The target is an MmcQ/YjbR family DNA-binding protein from Actinomycetes.

Target sequence: MATVADVRWLGSSLERSYEVFVRGRLKFRVGSIVYVAFSLDETEMGFGFPKEERAALVASAPDRFHMPRESEMRFNWVESSLAALDPIEACEFVVDAWRLCVPKKVAAAYDLTHPDGPGPDRPETGPETGGER

Starting nanobody sequence: EVQLVESGGGVVQPGGSLRLSCAASGFSLRFYAMYWYRQAAGIERELIARIYSSGSTHYVDSVKGRFTISRDNSENTMYLQMNSLRAEDTGLYYCAKRDHSTPSTSPRIWGQGTLVTVSS

Here is the predicted structure of the unmutated complex.
């Protein structure tokens, strides 16, 4: 259902976000924090998610989400098959992961300009209706 | 296991105020975007307000300036303060959360709703 292509544009467009490749794996970062990482075959997406809520998420849909490997259990992190995600849903997880690693003011500025959440951006050009008198 | 329970609805005169509550269980609401919807008779549910995990809020134009969404994370409860109520605000009010058990963003987990009646 979702693919890397459905979310990749966010990795370079969210404020303070950039993409890197580490040993062939695509990752999204803010500063030194990796908030999204893909498997080498691009079928799996790991993403920042509150560890306090992670067990409940996995339990609610164990066919869609799974716990990270042992070395990652201490981080705010969870994993999903991309095929188990709807494309818009995958974008929402990416933006939510990004919110965990930026200052609240940065996240709030995004929320004000994206009231419907992440999705295919229509340019929110200035008031196409209100710019003329 | 995830449940939302609305309360605080009632009958109020135009210009009056009500405060709705949405008690959450099975998750910590501070980590999620949360929503208020309303449904008047014969109309589809409409989104009226949302609060993001950042604490940012958004309102539709018909309620902006009159309604305030907030939350108390220690009580795991979201609120809707409704002031300057009008007859057209009458309806069944729902809080909602995204349902992560399905691969779509359209499904919501809903409460039962609480009825608000604004009448003279």

All structures and effects described here are computed predictions rather than measurements, and real binding may differ.

## Design 1: Tyr32→Asn/Ser56→Lys

In the binder, Tyr32 of CDR1 rests against target Glu53, while Ser56 of CDR2 grazes target Ala108 and Asp111. With both replaced, predicted affinity falls sharply, and the starting nanobody remains the parent sequence. No reliable complex emerges, and the effects of the two replacements cannot be separated.

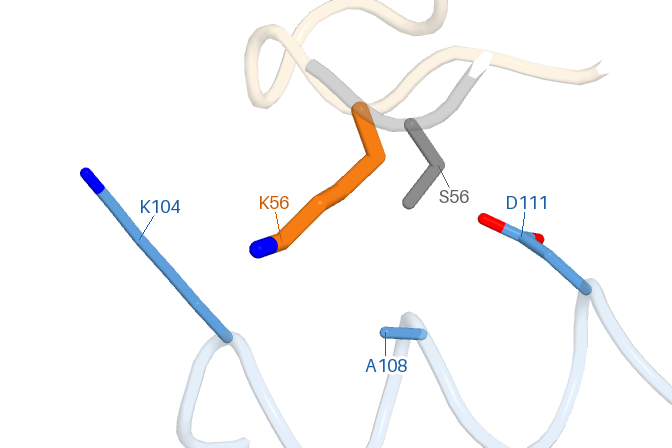
Ser56→Lys beside target Lys104, Ala108 and Asp111, with the old side chain gray, the new one orange and target residues blue. These views use one predicted model apiece and draw its polar contacts as dashes; the text counts only contacts that most of the models share.

## Design 2: Phe27→His/Phe31→His

Both positions lie in CDR1, where Phe27 only brushes target Glu53 and Phe31 lies across target Pro50, Glu52 and Glu53. The double replacement greatly weakens predicted binding. The binder's placement becomes uncertain. Loss of Phe31 packing is a plausible cause, although the change at position 27 may contribute.

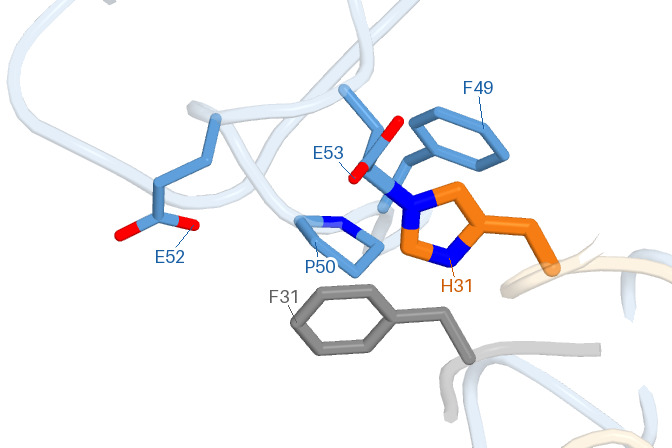
Phe31→His with target Phe49, Pro50, Glu52 and Glu53.

## Design 3: Phe31→Arg

Here only Phe31, which covers target Pro50, Glu52 and Glu53, is replaced. Predicted binding is far worse than that of the parent sequence. No dependable contacts can be assigned to the arginine. Although its charge complements the glutamates, this patch seems to need the flat, nonpolar phenyl ring more.

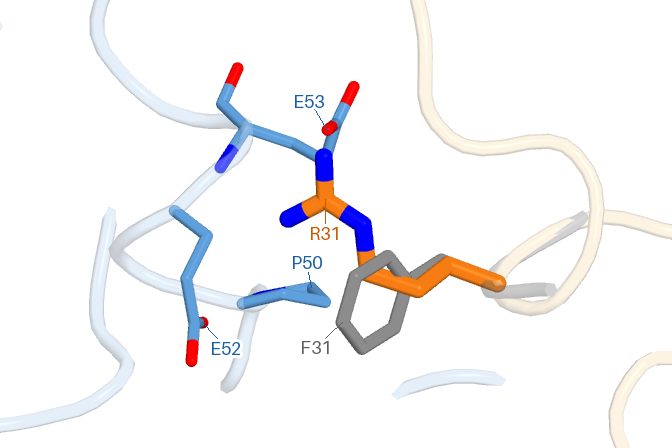
Phe31→Arg overlaid on the parent complex, with target Pro50, Glu52 and Glu53.

## Design 4: Tyr32→Arg

The neighboring binder residue, Tyr32, leans on target Glu53. When arginine takes its place, modelled binding declines steeply. The complex is poorly defined, suggesting that a possible salt bridge from a flexible side chain cannot substitute for ring packing.

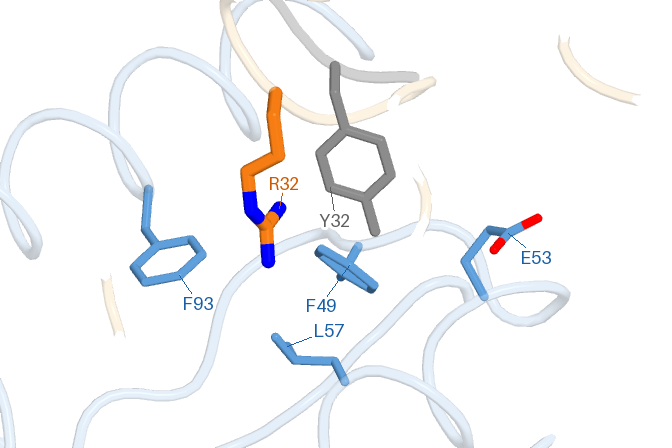
Tyr32→Arg with target Phe49, Glu53, Leu57 and Phe93.

## Design 5: Arg98→His

Arg98 in CDR3 lies against target Glu89 and forms salt bridges with it and Glu92. With histidine introduced, computed affinity drops substantially. No clear binding orientation remains. Histidine is shorter and mostly uncharged at neutral pH, so it probably cannot maintain the pairing with this acidic helix.

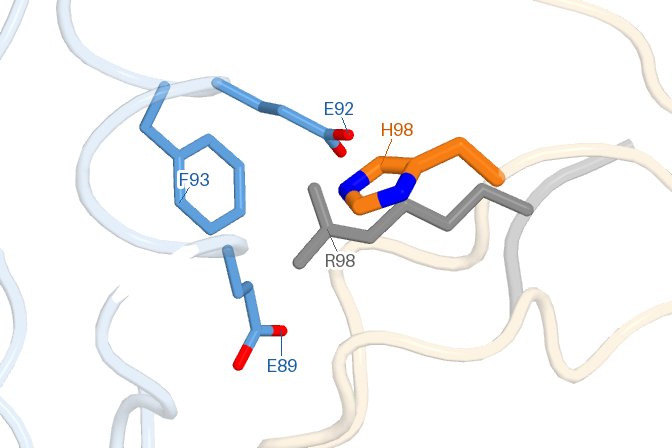
Arg98→His with target Glu89, Glu92 and Phe93.

## Design 6: Tyr52→Met

Tyr52 in CDR2 sits against target Asp111 and hydrogen bonds to the backbone of target His114 and Pro115. Replacing it with methionine weakens predicted binding. The new contacts are uncertain, but a flexible chain may fill this space less well than a rigid aromatic ring.

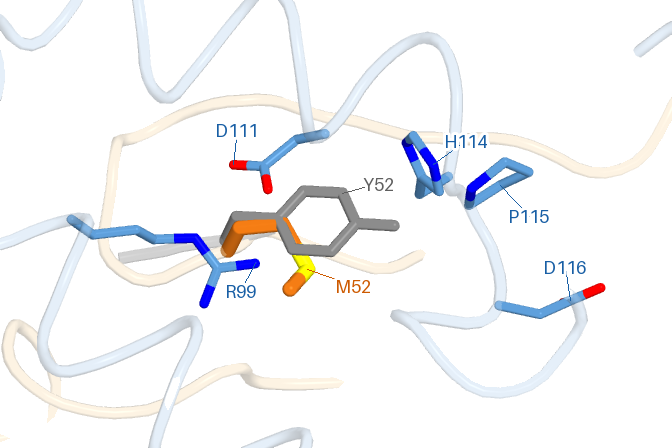
Tyr52→Met with target Arg99, Asp111, His114, Pro115 and Asp116.

## Design 7: Ser28→Ala/Ser101→His

Ser28 in CDR1 makes backbone and side-chain hydrogen bonds with target Glu53, while Ser101 in CDR3 skims target Ser60, Ala61 and Arg64. Binding after both replacements is expected to be much poorer than that of the parent sequence. The binder cannot be placed reliably. The missing hydroxyl at position 28, added bulk at 101, or both could be responsible.

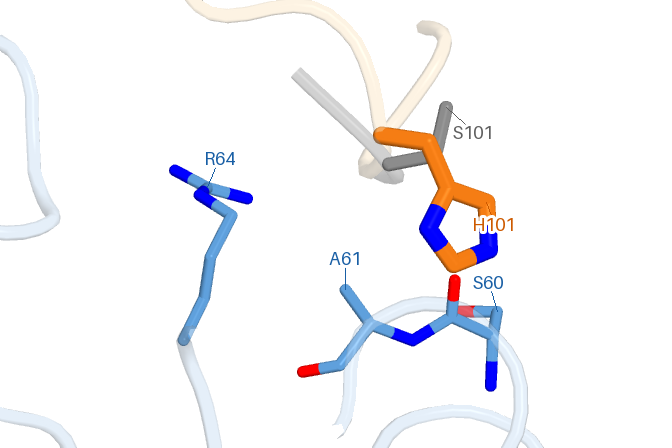
Ser101→His overlaid on the parent complex, with target Ser60, Ala61 and Arg64.

## Design 8: Arg98→Trp

This replacement removes the binder arginine that pairs with target Glu89 and Glu92. When tryptophan is introduced, predicted binding declines sharply. No convincing complex forms, and together with the histidine result, this suggests that bulk cannot stand in for positive charge and reach.

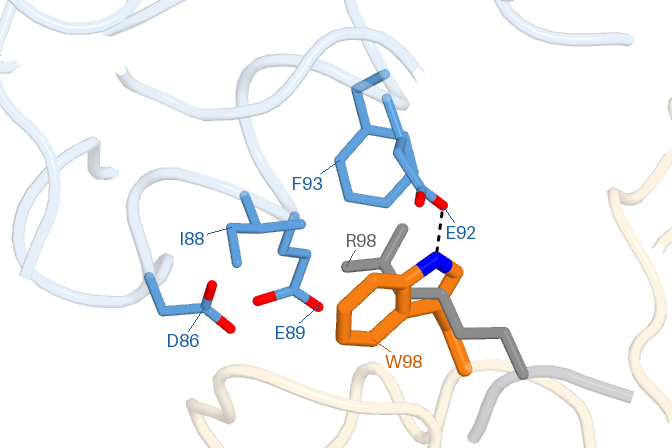
Arg98→Trp with target Asp86, Ile88, Glu89, Glu92 and Phe93.

## Design 9: Tyr52→Phe

This replacement keeps the binder ring that meets target Asp111 but removes the hydroxyl that bonds to the target backbone at His114 and Pro115. With phenylalanine introduced, predicted affinity rises greatly, and this design becomes the parent sequence.

Phe52 rests against target Asp111 and Pro115, and binder Ser56 gains a hydrogen bond to Asp111. Without the hydroxyl, the ring may settle better against the nonpolar proline and let CDR2 sit closer. The old hydrogen bonds may have offered little net gain, since polar groups give up water to form them.

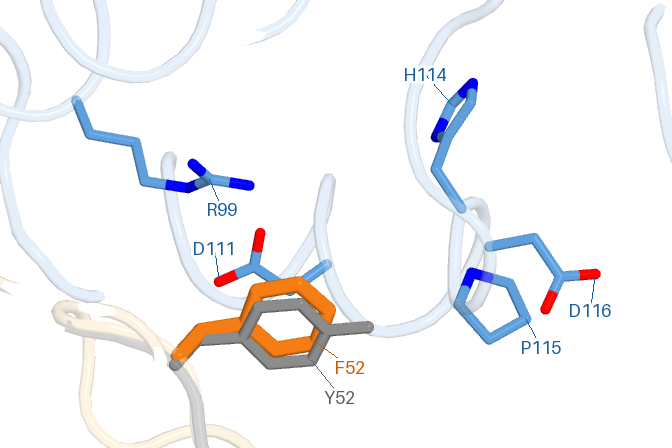
Tyr52→Phe with target Arg99, Asp111, His114, Pro115 and Asp116.

## Design 10: Ser104→Asp

Ser104 in CDR3 has no persistent contact with the target. Replacing it with aspartate weakens modelled binding, so the parent sequence is unchanged. Asp104 also lacks a lasting partner, while binder Pro103 gains packing against target Arg64. These contacts do not explain the decline.

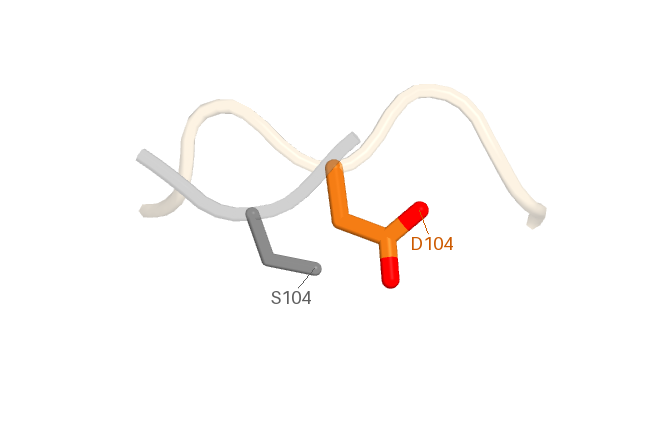
Ser104→Asp, with no target residue near enough to be drawn.

## Design 11: Ser104→Asp/Thr105→Val

In CDR3, Ser104 has no regular target partner, and Thr105 now makes only glancing contact with target Asp86. Predicted binding after both replacements is better than that of the parent sequence, and both are carried forward alongside Phe52.

Val105 nestles against target Ile88 and Glu89, while Asp104 remains unengaged. Binder Arg50 gains a salt bridge with target Asp116, and binder Pro103 meets target Arg64. Binder Arg98 loses its packing against target Glu89 and its salt bridge with Glu92. Because Asp104 alone is unfavorable, the gain points to valine, at least in this pairing. Swapping threonine's hydroxyl for a methyl group preserves the branched shape and probably suits the nonpolar Ile88.

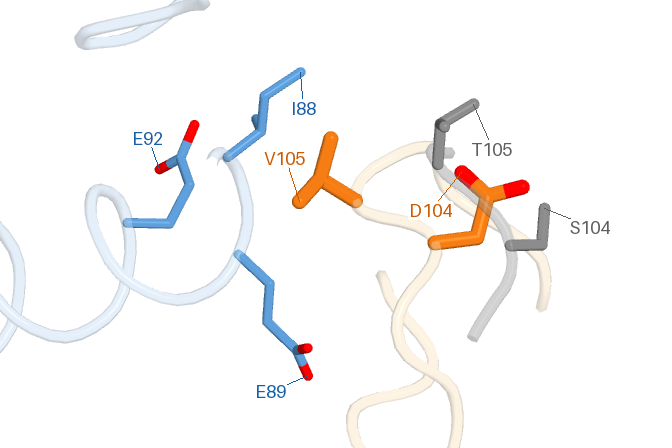
Ser104→Asp/Thr105→Val, with the previous binder overlaid on the new complex, beside target Ile88, Glu89 and Glu92.

## Design 12: Thr57→Ile/His100→Gln

Thr57 in CDR2 lightly contacts target Leu112, while His100 in CDR3 lies against target Phe93 and bonds through its backbone to target Arg64. When both are replaced, computed binding declines severely. The arrangement of the complex is unresolved. Lost ring contact with Phe93 is a reasonable explanation, but an effect of Ile57 cannot be excluded.

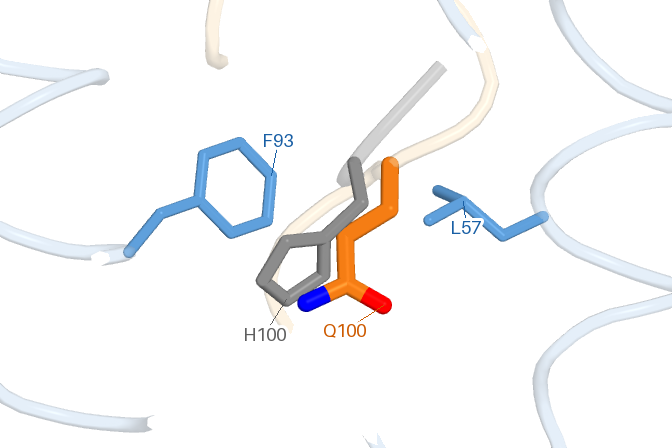
His100→Gln overlaid on the parent complex, with target Leu57 and Phe93.

## Design 13: Ser28→Asn

Binder Ser28 holds target Glu53 through both its backbone and its hydroxyl. With asparagine introduced, expected affinity falls steeply. The binder adopts a different orientation, in which Asn28 merely grazes target Ser60. Asparagine can donate hydrogen bonds, but its larger amide probably cannot reproduce serine's close fit to the glutamate.

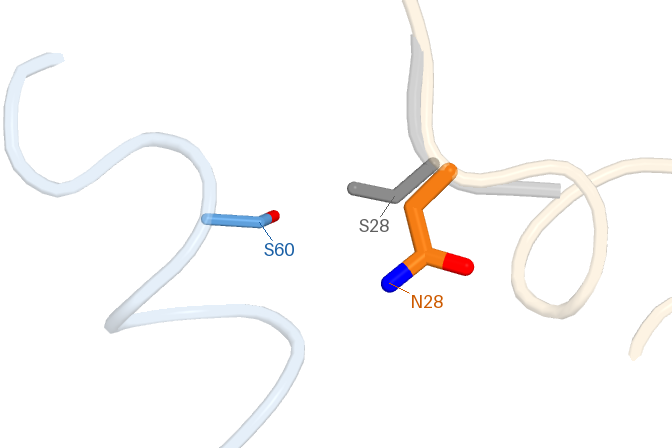
Ser28→Asn, with the previous binder overlaid on the new complex, beside target Ser60.

## Design 14: Pro103→Gln

Pro103 in CDR3 rests on target Arg64. Replacing it with glutamine greatly weakens predicted binding. No trustworthy interface is obtained. Proline restricts the backbone, so its removal may loosen the loop as well as cost the direct contact.

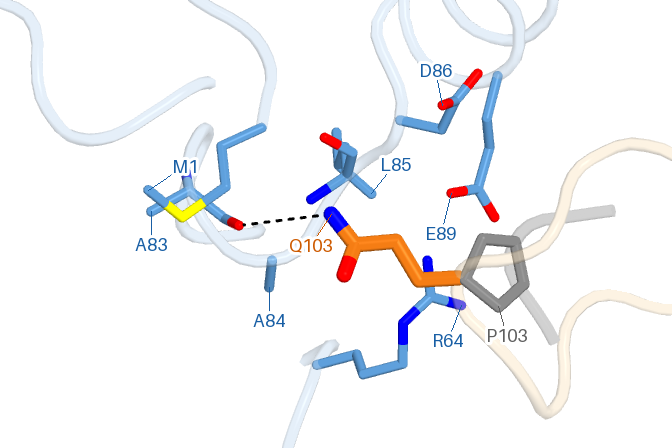
Binder Pro103→Gln with nearby target residues including Arg64, Asp86 and Glu89.

## Design 15: Arg50→His/Arg98→Ser

Arg50 in CDR2 forms a salt bridge with target Asp116 and hydrogen bonds to the backbone of target Pro115, while Arg98 in CDR3 pairs with target Glu89. Modelled binding after both replacements is far worse than that of the parent sequence. The binder finds no well-supported position. Lost charge pairing is the likely cause, though each arginine's share is unknown.

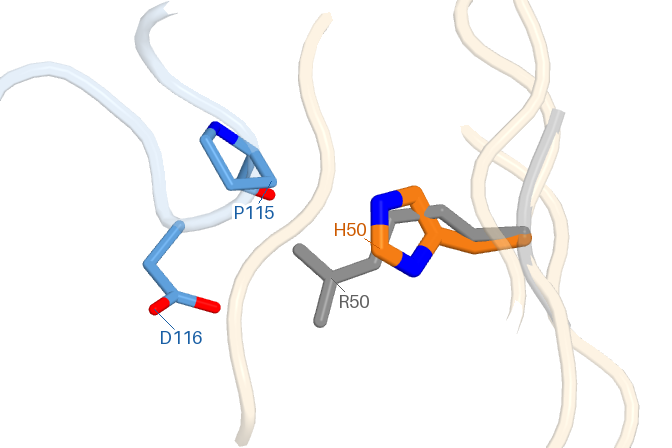
Arg50→His overlaid on the parent complex, with target Pro115 and Asp116.

## Design 16: Ser56→Arg

Binder Ser56 now sits against target Ala108 and hydrogen bonds to target Asp111. When arginine is introduced, predicted binding deteriorates sharply. Its contacts cannot be established, but the long side chain probably crowds a helix surface that serine fits closely.

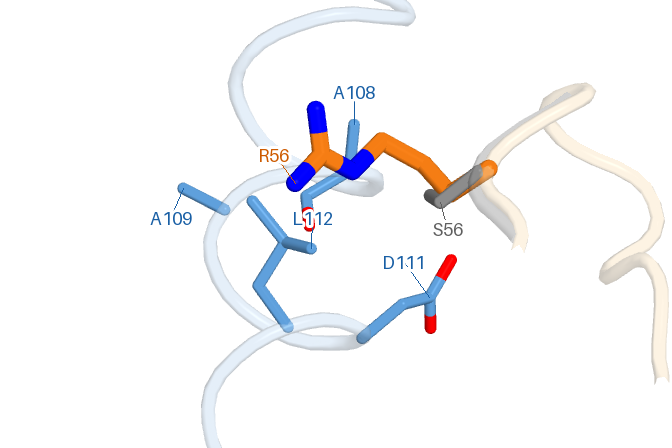
Ser56→Arg overlaid on the parent complex, with target Ala108, Ala109, Asp111 and Leu112.

## Design 17: Phe31→Tyr

This replacement adds a hydroxyl to the binder ring covering target Pro50, Glu52 and Glu53. With tyrosine introduced, computed affinity falls greatly.

Tyr31 retains contact with Pro50 and Glu53 but not Glu52. The binder also loses the Arg30 salt bridge to target Glu52, the Tyr32 hydrogen bond to target Glu53 and Phe52 packing against target Pro115. In exchange, its Tyr32 reaches target Phe49, and its Arg98 recovers packing against target Glu89 and pairing with Glu92. The hydroxyl may displace CDR1 enough to shift the whole interface, at a cost these gains do not offset.

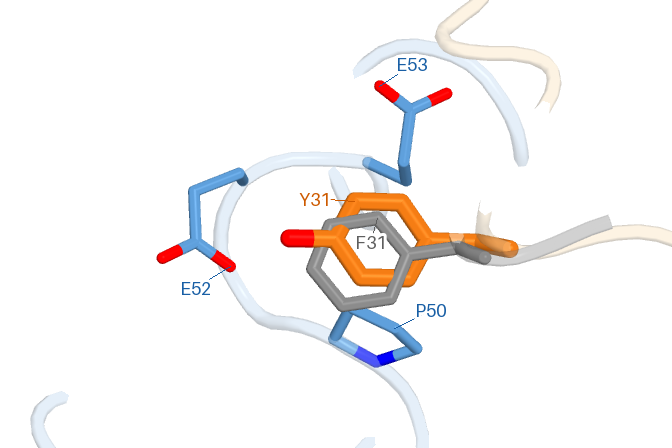
Phe31→Tyr with target Pro50, Glu52 and Glu53.

## Design 18: Ser54→Arg/Val105→Leu

Ser54 in CDR2 abuts target Ala107 and Ala108 and hydrogen bonds to target Asp111, while Val105 in CDR3 meets target Ile88 and Glu89. The two replacements strongly weaken predicted binding. No credible binding geometry remains. Both enlarge side chains already in contact with the target, so crowding at either site is plausible.

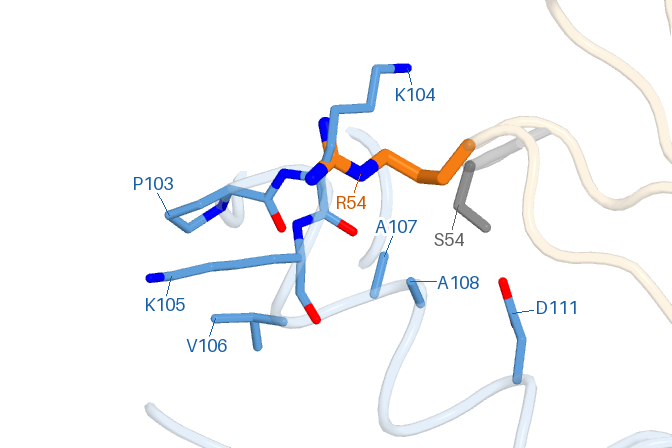
Ser54→Arg overlaid on the parent complex, with target residues including Lys104, Ala107, Ala108 and Asp111.

## Final sequence and target preferences

Design 11, carrying Tyr52→Phe/Ser104→Asp/Thr105→Val, is the best overall and is predicted to bind far better than the starting nanobody, with a confidently modelled interface.

Final sequence: EVQLVESGGGVVQPGGSLRLSCAASGFSLRFYAMYWYRQAAGIERELIARIFSSGSTHYVDSVKGRFTISRDNSENTMYLQMNSLRAEDTGLYYCAKRDHSTPDVSPRIWGQGTLVTVSS

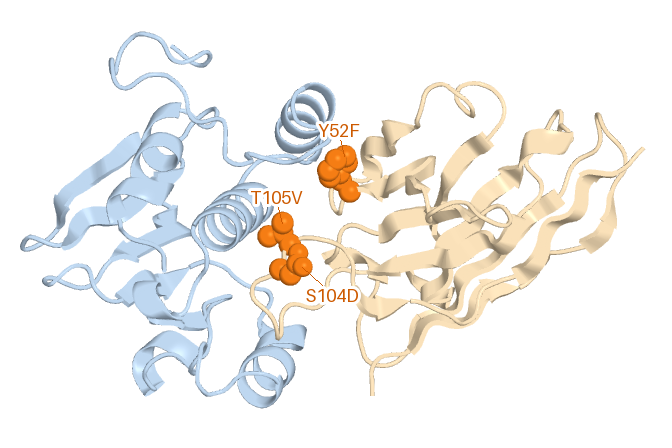
The final complex, with the target pale blue, the binder pale orange and the side chains from Tyr52→Phe/Ser104→Asp/Thr105→Val as orange spheres.

The predictions favor a binder that fits this largely acidic surface closely. In CDR1, they favor a small hydroxyl side chain at 28, phenylalanine at 31 and tyrosine at 32, gathered around target Glu53. In CDR2, they favor a nonpolar aromatic ring at 52 against target Pro115, with small hydrogen bond donors at 56 and probably 54 facing target Asp111. In CDR3, they favor arginine at 98 for target Glu89, proline at 103 beside target Arg64 and a compact hydrophobic residue at 105 against target Ile88. Binder Arg50 and His100 also appear worth keeping, although neither is replaced alone, and Asp104 shows no benefit of its own.

The predictions disfavor adding arginine simply because acidic residues are nearby, as binder positions 31, 32 and 56 show. They also disfavor removing the existing charge at 98, enlarging the serines at 28 and 56, and placing a hydroxyl on the ring at 31 or 52.